# Side-chain swaps in a minibinder against a Haladaptatus output domain

A lone tyrosine marks one end of the binding site on the target, a halobacterial output domain-containing protein from Haladaptatus. From there the site runs through a helical stretch and a loop to an exposed β-strand. All structures and outcomes below are computed, and none has been confirmed by experiment.

Target sequence: MSNEDSPNSDDGDPPKGIQLQYDWSSTEPSTAVVETTAQAANCDHRELSPLYDSIDPDAFDAILARTRTNIDTTTSISFTYAGYSVTVHSTGTIHVAPV

Starting minibinder, 83 residues: QLLLYLRVRLRKDGTVTVTMRFLKKKTGAVYDITTTGPYKKVLAMFVAAVEEDKPPEFPVVEEVVPDENGEKVDFLETYKRLQ

Modelled complex:
Amino acid sequence: MSNEDSPNSDDGDPPKGIQLQYDWSSTEPSTAVVETTAQAANCDHRELSPLYDSIDPDAFDAILARTRTNIDTTTSISFTYAGYSVTVHSTGTIHVAPV
Amino acid sequence: QLLLYLRVRLRKDGTVTVTMRFLKKKTGAVYDITTTGPYKKVLAMFVAAVEEDKPPEFPVVEEVVPDENGEKVDFLETYKRLQ
């Protein structure tokens, strides 16, 4: 349920943020970030800037993999990528929204 | 990479929330890592990483919400000793 709509969000402006669920045992978080951001931007992932410019993909994946061995902890990582605000949760949730 | 900011918040239920903001020096990019969990488990994650002959990627940090039992000092003291 939308509380308030941003004006012009559907009239040719970029889409509002999206939220997707992933299983980190099946998909690398770095891959999921690129895929989810491409969906938010309505473009091919090859049109996005390299993820490495924003965060080290190998370190990013390792941090989230390490959280899986500590069941009582949760971790989230937030950064700007390709003009989007990205937040990745160790629970599998990715939020991508325009900055 | 460079740690720009650290915030530590101890909750009444004995969990801690730690937020670290890093600068990736090569690109100027900034990112935040936030971890929440029981104090001893969050500390143990840092110690385990260092005991594998690799210092944690989280540098020494300033504590914001002190614990009268001194438990947040253990993060800084452990990290400093292992550097």

In the starting model, residues 32, 34 and 36 of the binder's third strand form backbone hydrogen bonds with target Ser78, Ser76 and Thr74. The binder's helix lies against the target loop around Asn70 and Asp72. Each variant is made from, and compared with, the best design so far, called the parent.

## 1. Variant T35W

T35W can be called neutral for predicted binding. In the binder's third strand, Thr35 hydrogen-bonds to target Thr75, whereas the much larger tryptophan finds no lasting partner and the binder docks differently. The shift in pose makes the value of the lost bond hard to judge. The parent is kept.

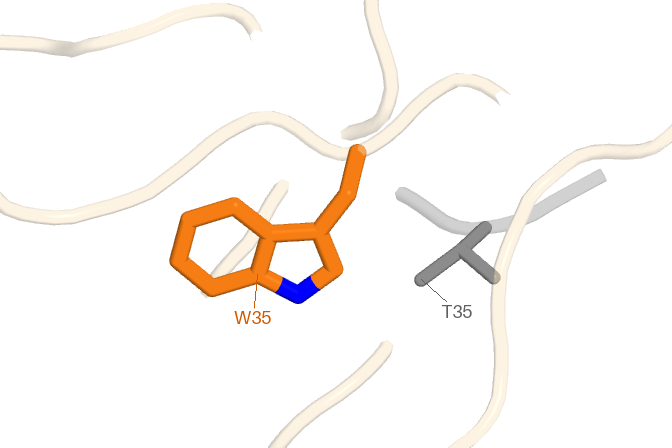
T35W is shown with the old binder laid onto the new pose, the old side chain gray and the new one orange, and no target residue (blue in other close-ups) near enough to draw. Dashes in these pictures mark polar contacts in a single prediction; the description keeps to bonds found in a majority of the models.

## 2. Variant T36Q

Think of T36Q as a predicted upgrade to binding. Both residues pair with target Thr74 through the backbone, so the contacts do not explain the gain. A longer polar side chain may suit this end of the third strand. The swap is carried forward.

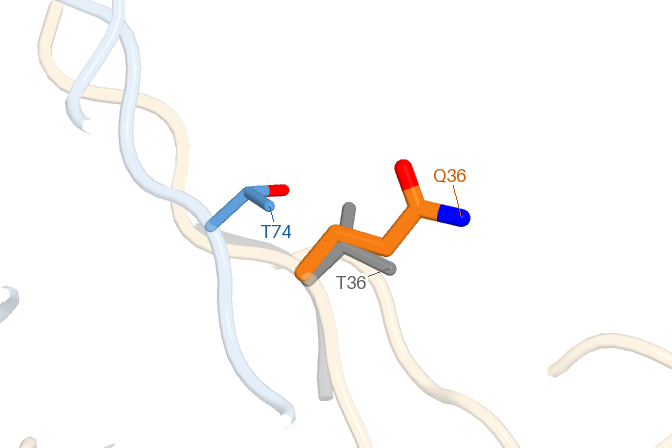
T36Q is shown beside target Thr74.

## 3. Variant A49L

A49L in the binder's helix strengthens modelled binding. Alanine only grazes target Arg66, while leucine reaches target Ile63, plausibly adding hydrophobic contact between the helices. Binder Met45 also moves from target Thr73 to Arg66. This variant becomes the parent.

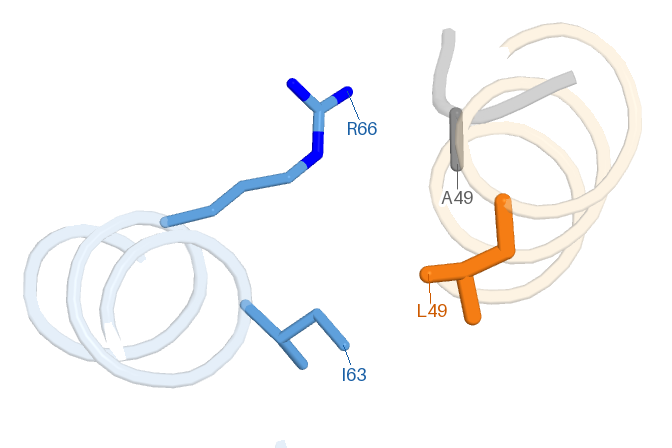
A49L is shown with target Ile63 and Arg66.

## 4. Variant D32H, I33S

The computed effect of D32H with I33S is strongly unfavorable for binding. In the parent's third strand, Asp32 pairs with the backbone of target Ser78 and Ile33 rests on target Ile77. The variant cannot be placed reliably on the target. Losing a hydrophobic side chain there is a plausible cause, although the swaps are not separated. Both are dropped.

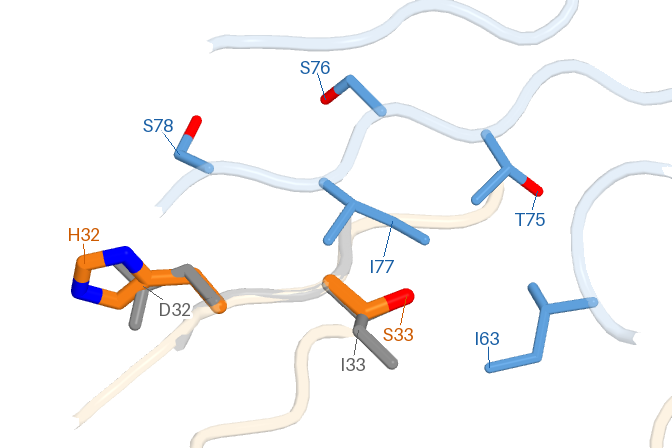
D32H and I33S are shown with target Ile63 and the strand from Thr75 to Ser78.

## 5. Variant K24N, P38R

K24N with P38R makes the binder inferior to the parent in predicted binding. Lys24, in the second strand, lies against target Tyr52, but the shorter asparagine only brushes target Asp56. Loop residue Pro38 sits against target Asp72, which arginine hardly engages despite its opposite charge. Either loss may outweigh the new packing of binder Thr35 on target Thr73, and the parent stands.

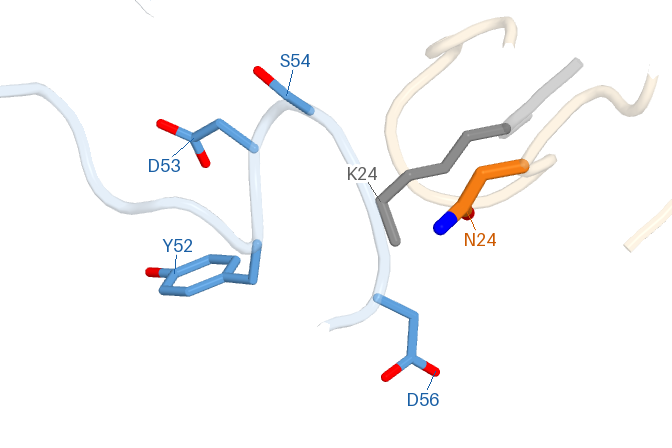
K24N is shown with target Tyr52, Asp53, Ser54 and Asp56.

## 6. Variant V18A, A44E

V18A with A44E rates as neutral for modelled binding. Position 18, in the binder's second strand, has no stable contact with the target in either form. In the helix, Ala44 skims target Arg66, yet glutamate forms no lasting salt bridge with it. Binder Thr35 gains packing against target Thr73, but neither swap is retained.

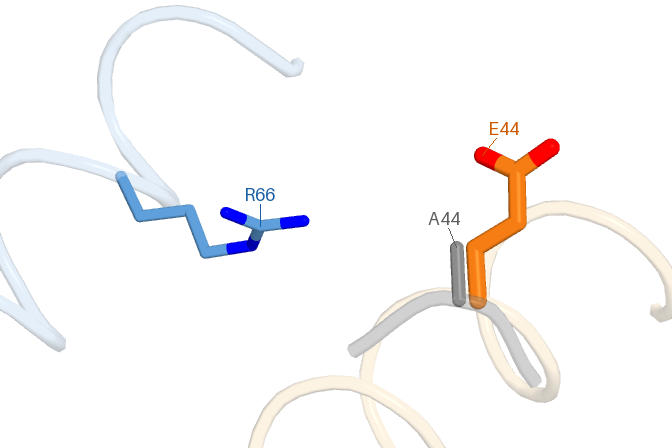
A44E is shown near target Arg66.

## 7. Variant K24L, Y31F, T35I, Q36T

Together, K24L, Y31F, T35I and Q36T amount to a neutral change in predicted binding. Leu24 leans on target Ile55 where lysine met Tyr52, and Phe31 preserves the tyrosine's contact with Ile55. Ile35 gives up the hydrogen bond to target Thr75, while Thr36 maintains the backbone pairing with target Thr74. These strand swaps may each be mild or may offset one another. The parent is unchanged.

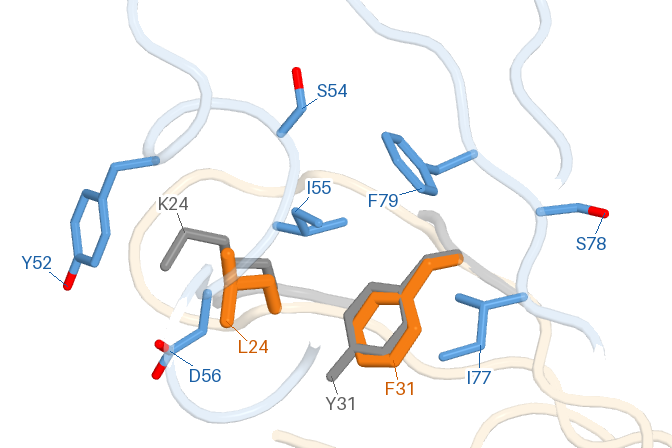
K24L and Y31F are shown among target residues including Tyr52, Ile55 and Phe79.

## 8. Variant I33F, A44R

I33F with A44R greatly weakens computed binding. Phe33 keeps the strand's contact with target Ile77 and adds Ile63 and Thr75, and binder Tyr31 picks up target Phe79. In the helix, Arg44 loses alanine's faint contact with target Arg66. The added contacts do not account for the result. The ring may crowd the interface, or the two arginines may repel. Neither swap is kept.

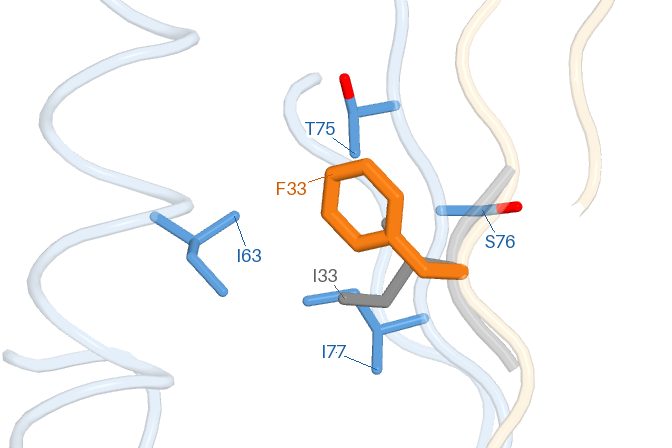
I33F is shown with target Ile63, Thr75, Ser76 and Ile77.

## 9. Variant D32E, G37S

For D32E with G37S, the predicted effect on binding is highly unfavorable. Glu32 retains the backbone bond to target Ser78. Ser37 presses on target Thr73, which glycine only skirts. Binder Thr35 trades its hydrogen bond to target Thr75 for simple packing, and Met45 leaves target Arg66. A side chain at 37 may displace the end of the strand, though D32E could also contribute. The parent remains.

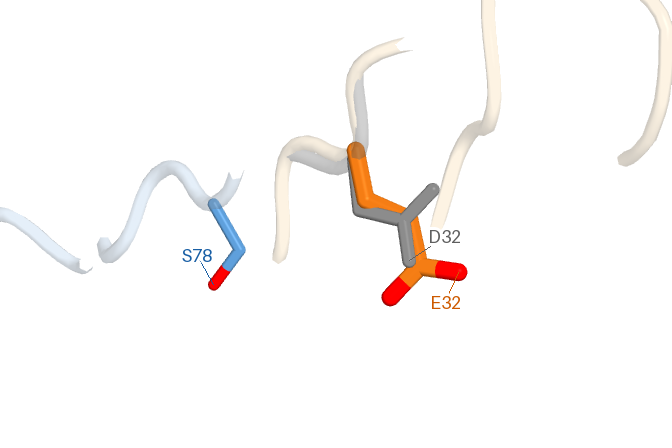
D32E is shown opposite target Ser78.

## 10. Variant Q36L

Q36L is expected to make the binder inferior to the parent at binding the target. The backbone bond to target Thr74 persists, leaving no visible cause in the contacts. One inference is that this strand position is partly exposed to solvent and suits a polar side chain better. Gln36 stays.

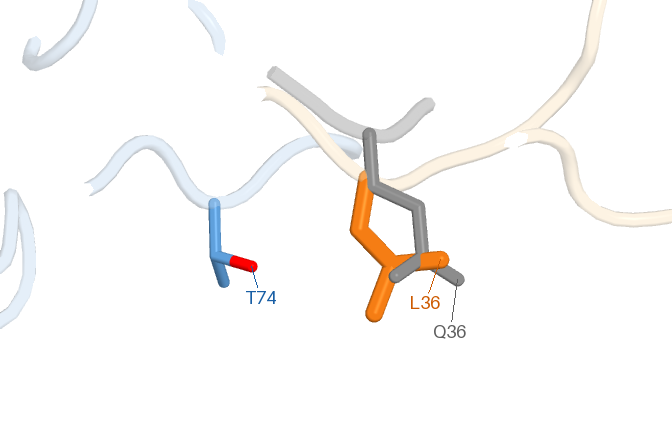
Q36L is shown beside target Thr74.

## 11. Variant K24L, Y31I, G37T, P38N

The set K24L, Y31I, G37T and P38N can be called a heavy loss for predicted binding. In the parent, Lys24, Tyr31 and Pro38 meet target Tyr52, Ile55 and Asp72, respectively, with Gly37 close to the target loop. The variant has no dependable bound arrangement. Removing the aromatic ring at 31 or adding a branched side chain at 37 could be responsible, but neither is isolated. The set is discarded.

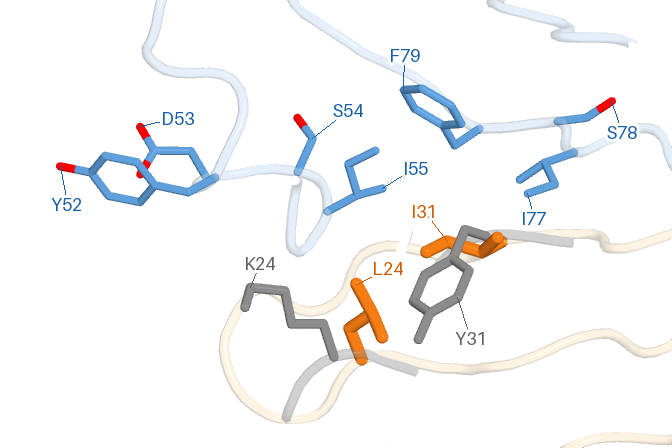
Y31I and K24L are shown among target residues including Tyr52, Ile55 and Phe79.

## 12. Variant A48I

Think of A48I as a neutral swap for modelled binding. On the binder's helix, isoleucine turns alanine's marginal contact with target Arg66 into real packing. Covering a flexible, charged side chain probably offers little hydrophobic benefit. The parent keeps Ala48.

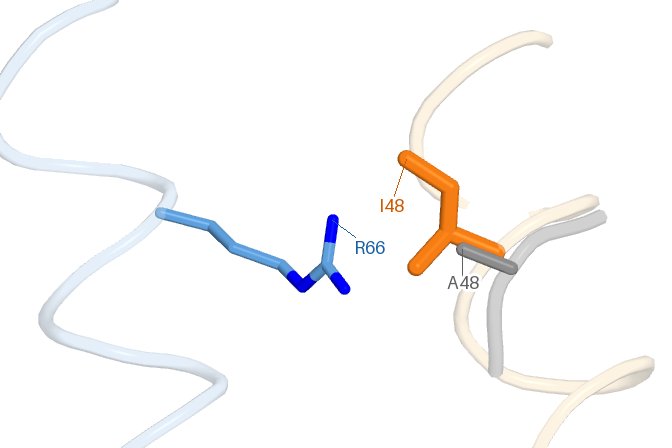
A48I is shown with target Arg66.

## 13. Variant I33H

I33H in the binder sharply weakens predicted binding. Isoleucine nestles against target Ile77, whereas the histidine variant yields no trustworthy pose. This single swap isolates position 33 and suggests that a polar ring fits poorly where an aliphatic, strand-favoring residue meets a hydrophobic surface. Ile33 is retained.

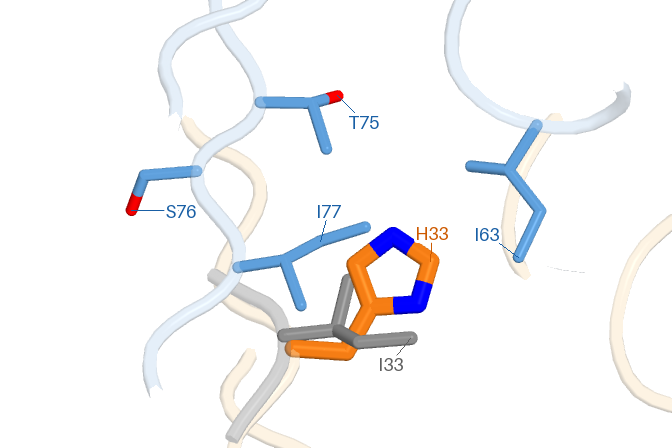
I33H is shown with target Ile63, Thr75, Ser76 and Ile77.

## 14. Variant T35Q

The computed effect of T35Q on binding is neutral. Glutamine lies against target Thr75 in place of threonine's hydrogen bond, and binder Met45 shifts from target Arg66 to Thr73. As with tryptophan and isoleucine at this strand position, the side-chain bond appears dispensable. The swap is not adopted.

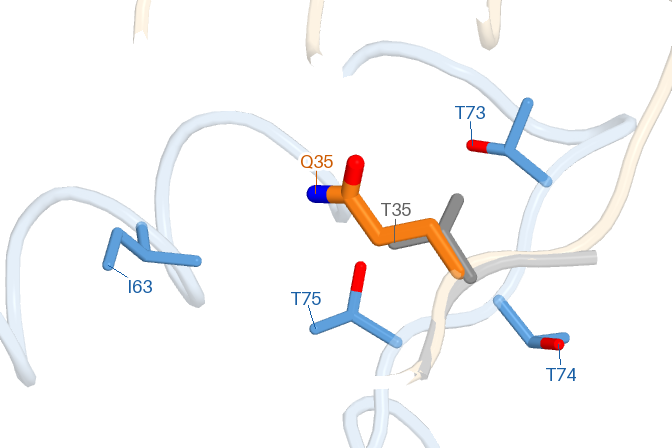
T35Q is shown with target Ile63, Thr73, Thr74 and Thr75.

## 15. Variant D32W, Q36T, D53N, P55A

D32W, Q36T, D53N and P55A together make the binder superior to the parent in predicted binding. Trp32 and Thr36 preserve the backbone bonds to target Ser78 and Thr74. Binder positions 53, in the helix, and 55, in a loop, have no persistent target contact before or after. Binder Lys24 gains a hydrogen bond to target Tyr52. Removing two negative charges may help against an acidic target, but no single swap can be credited. All four are carried forward.

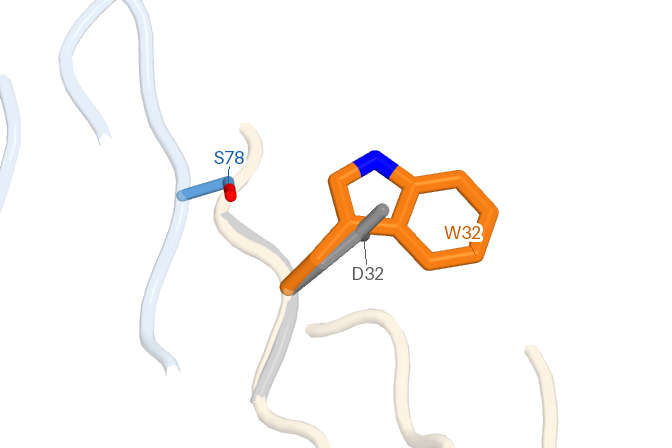
D32W is shown opposite target Ser78.

## 16. Variant P38K, L49A

P38K with L49A rates as a win for modelled binding. Lys38 gives up the loop's contact with target Asp72, and Ala49 in the helix only just reaches target Ile63. Binder Lys41 exchanges its packing and salt bridge with target Asp72 for a backbone hydrogen bond to Asn70. Binder Lys24 loses a hydrogen bond to target Tyr52 but settles on target Asp53, and binder Thr35 gains target Thr73.

Because leucine at 49 helps in an earlier parent, the gain may come from Lys38 or from a resettling of the whole interface. Both swaps are kept.

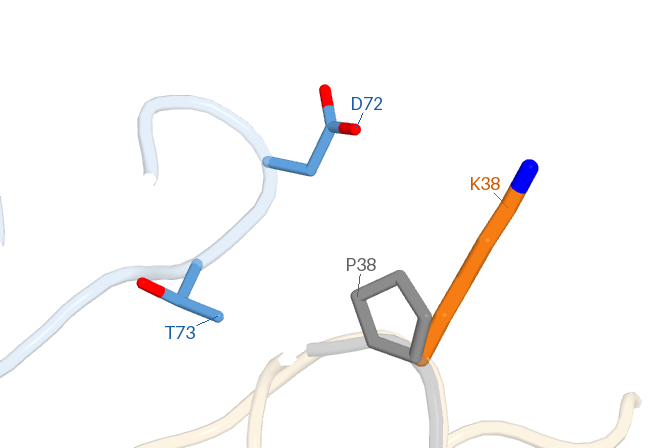
P38K is shown with target Asp72 and Thr73.

## The resulting design

Variant 16 is the best overall, with a confidently modelled interface and far better predicted binding than the start. It differs from the start by D32W, P38K, D53N and P55A, since positions 36 and 49 have returned to their original residues.

Final sequence: QLLLYLRVRLRKDGTVTVTMRFLKKKTGAVYWITTTGKYKKVLAMFVAAVEENKAPEFPVVEEVVPDENGEKVDFLETYKRLQ

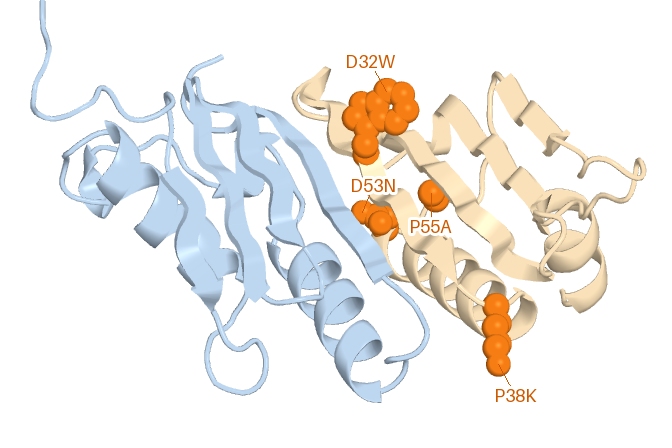
The whole final complex is shown with the target pale blue, the binder pale orange and the side chains that differ from the start as orange spheres.

## What the target wants from a binder

The predictions favor a binder strand that pairs with target Thr74 to Ser78 through the backbone of positions 32, 34 and 36. The clearest side-chain preference is isoleucine at 33, against target Ile77. Position 32 accommodates tryptophan, 35 tolerates varied side chains, and 36 does well with polar glutamine or threonine.

Around this strand, the favored designs place an aromatic residue at 31 on target Ile55, with binder Lys24, Thr27 and Ala29 covering target Tyr52 to Ser54. In the final helix, Lys41 meets target Asn70, Met45 spans target Arg66, Thr67 and Asn70, and Glu52 rests on target Ala59, Ala62 and Ile63. Alanine suffices at binder position 48 and, in the final context, at 49. A less negative binder may also help.

The predictions disfavor histidine at 33 and leucine at 36. They also argue against serine or phenylalanine at 33 and against replacing Gly37, although that evidence comes only from combined swaps.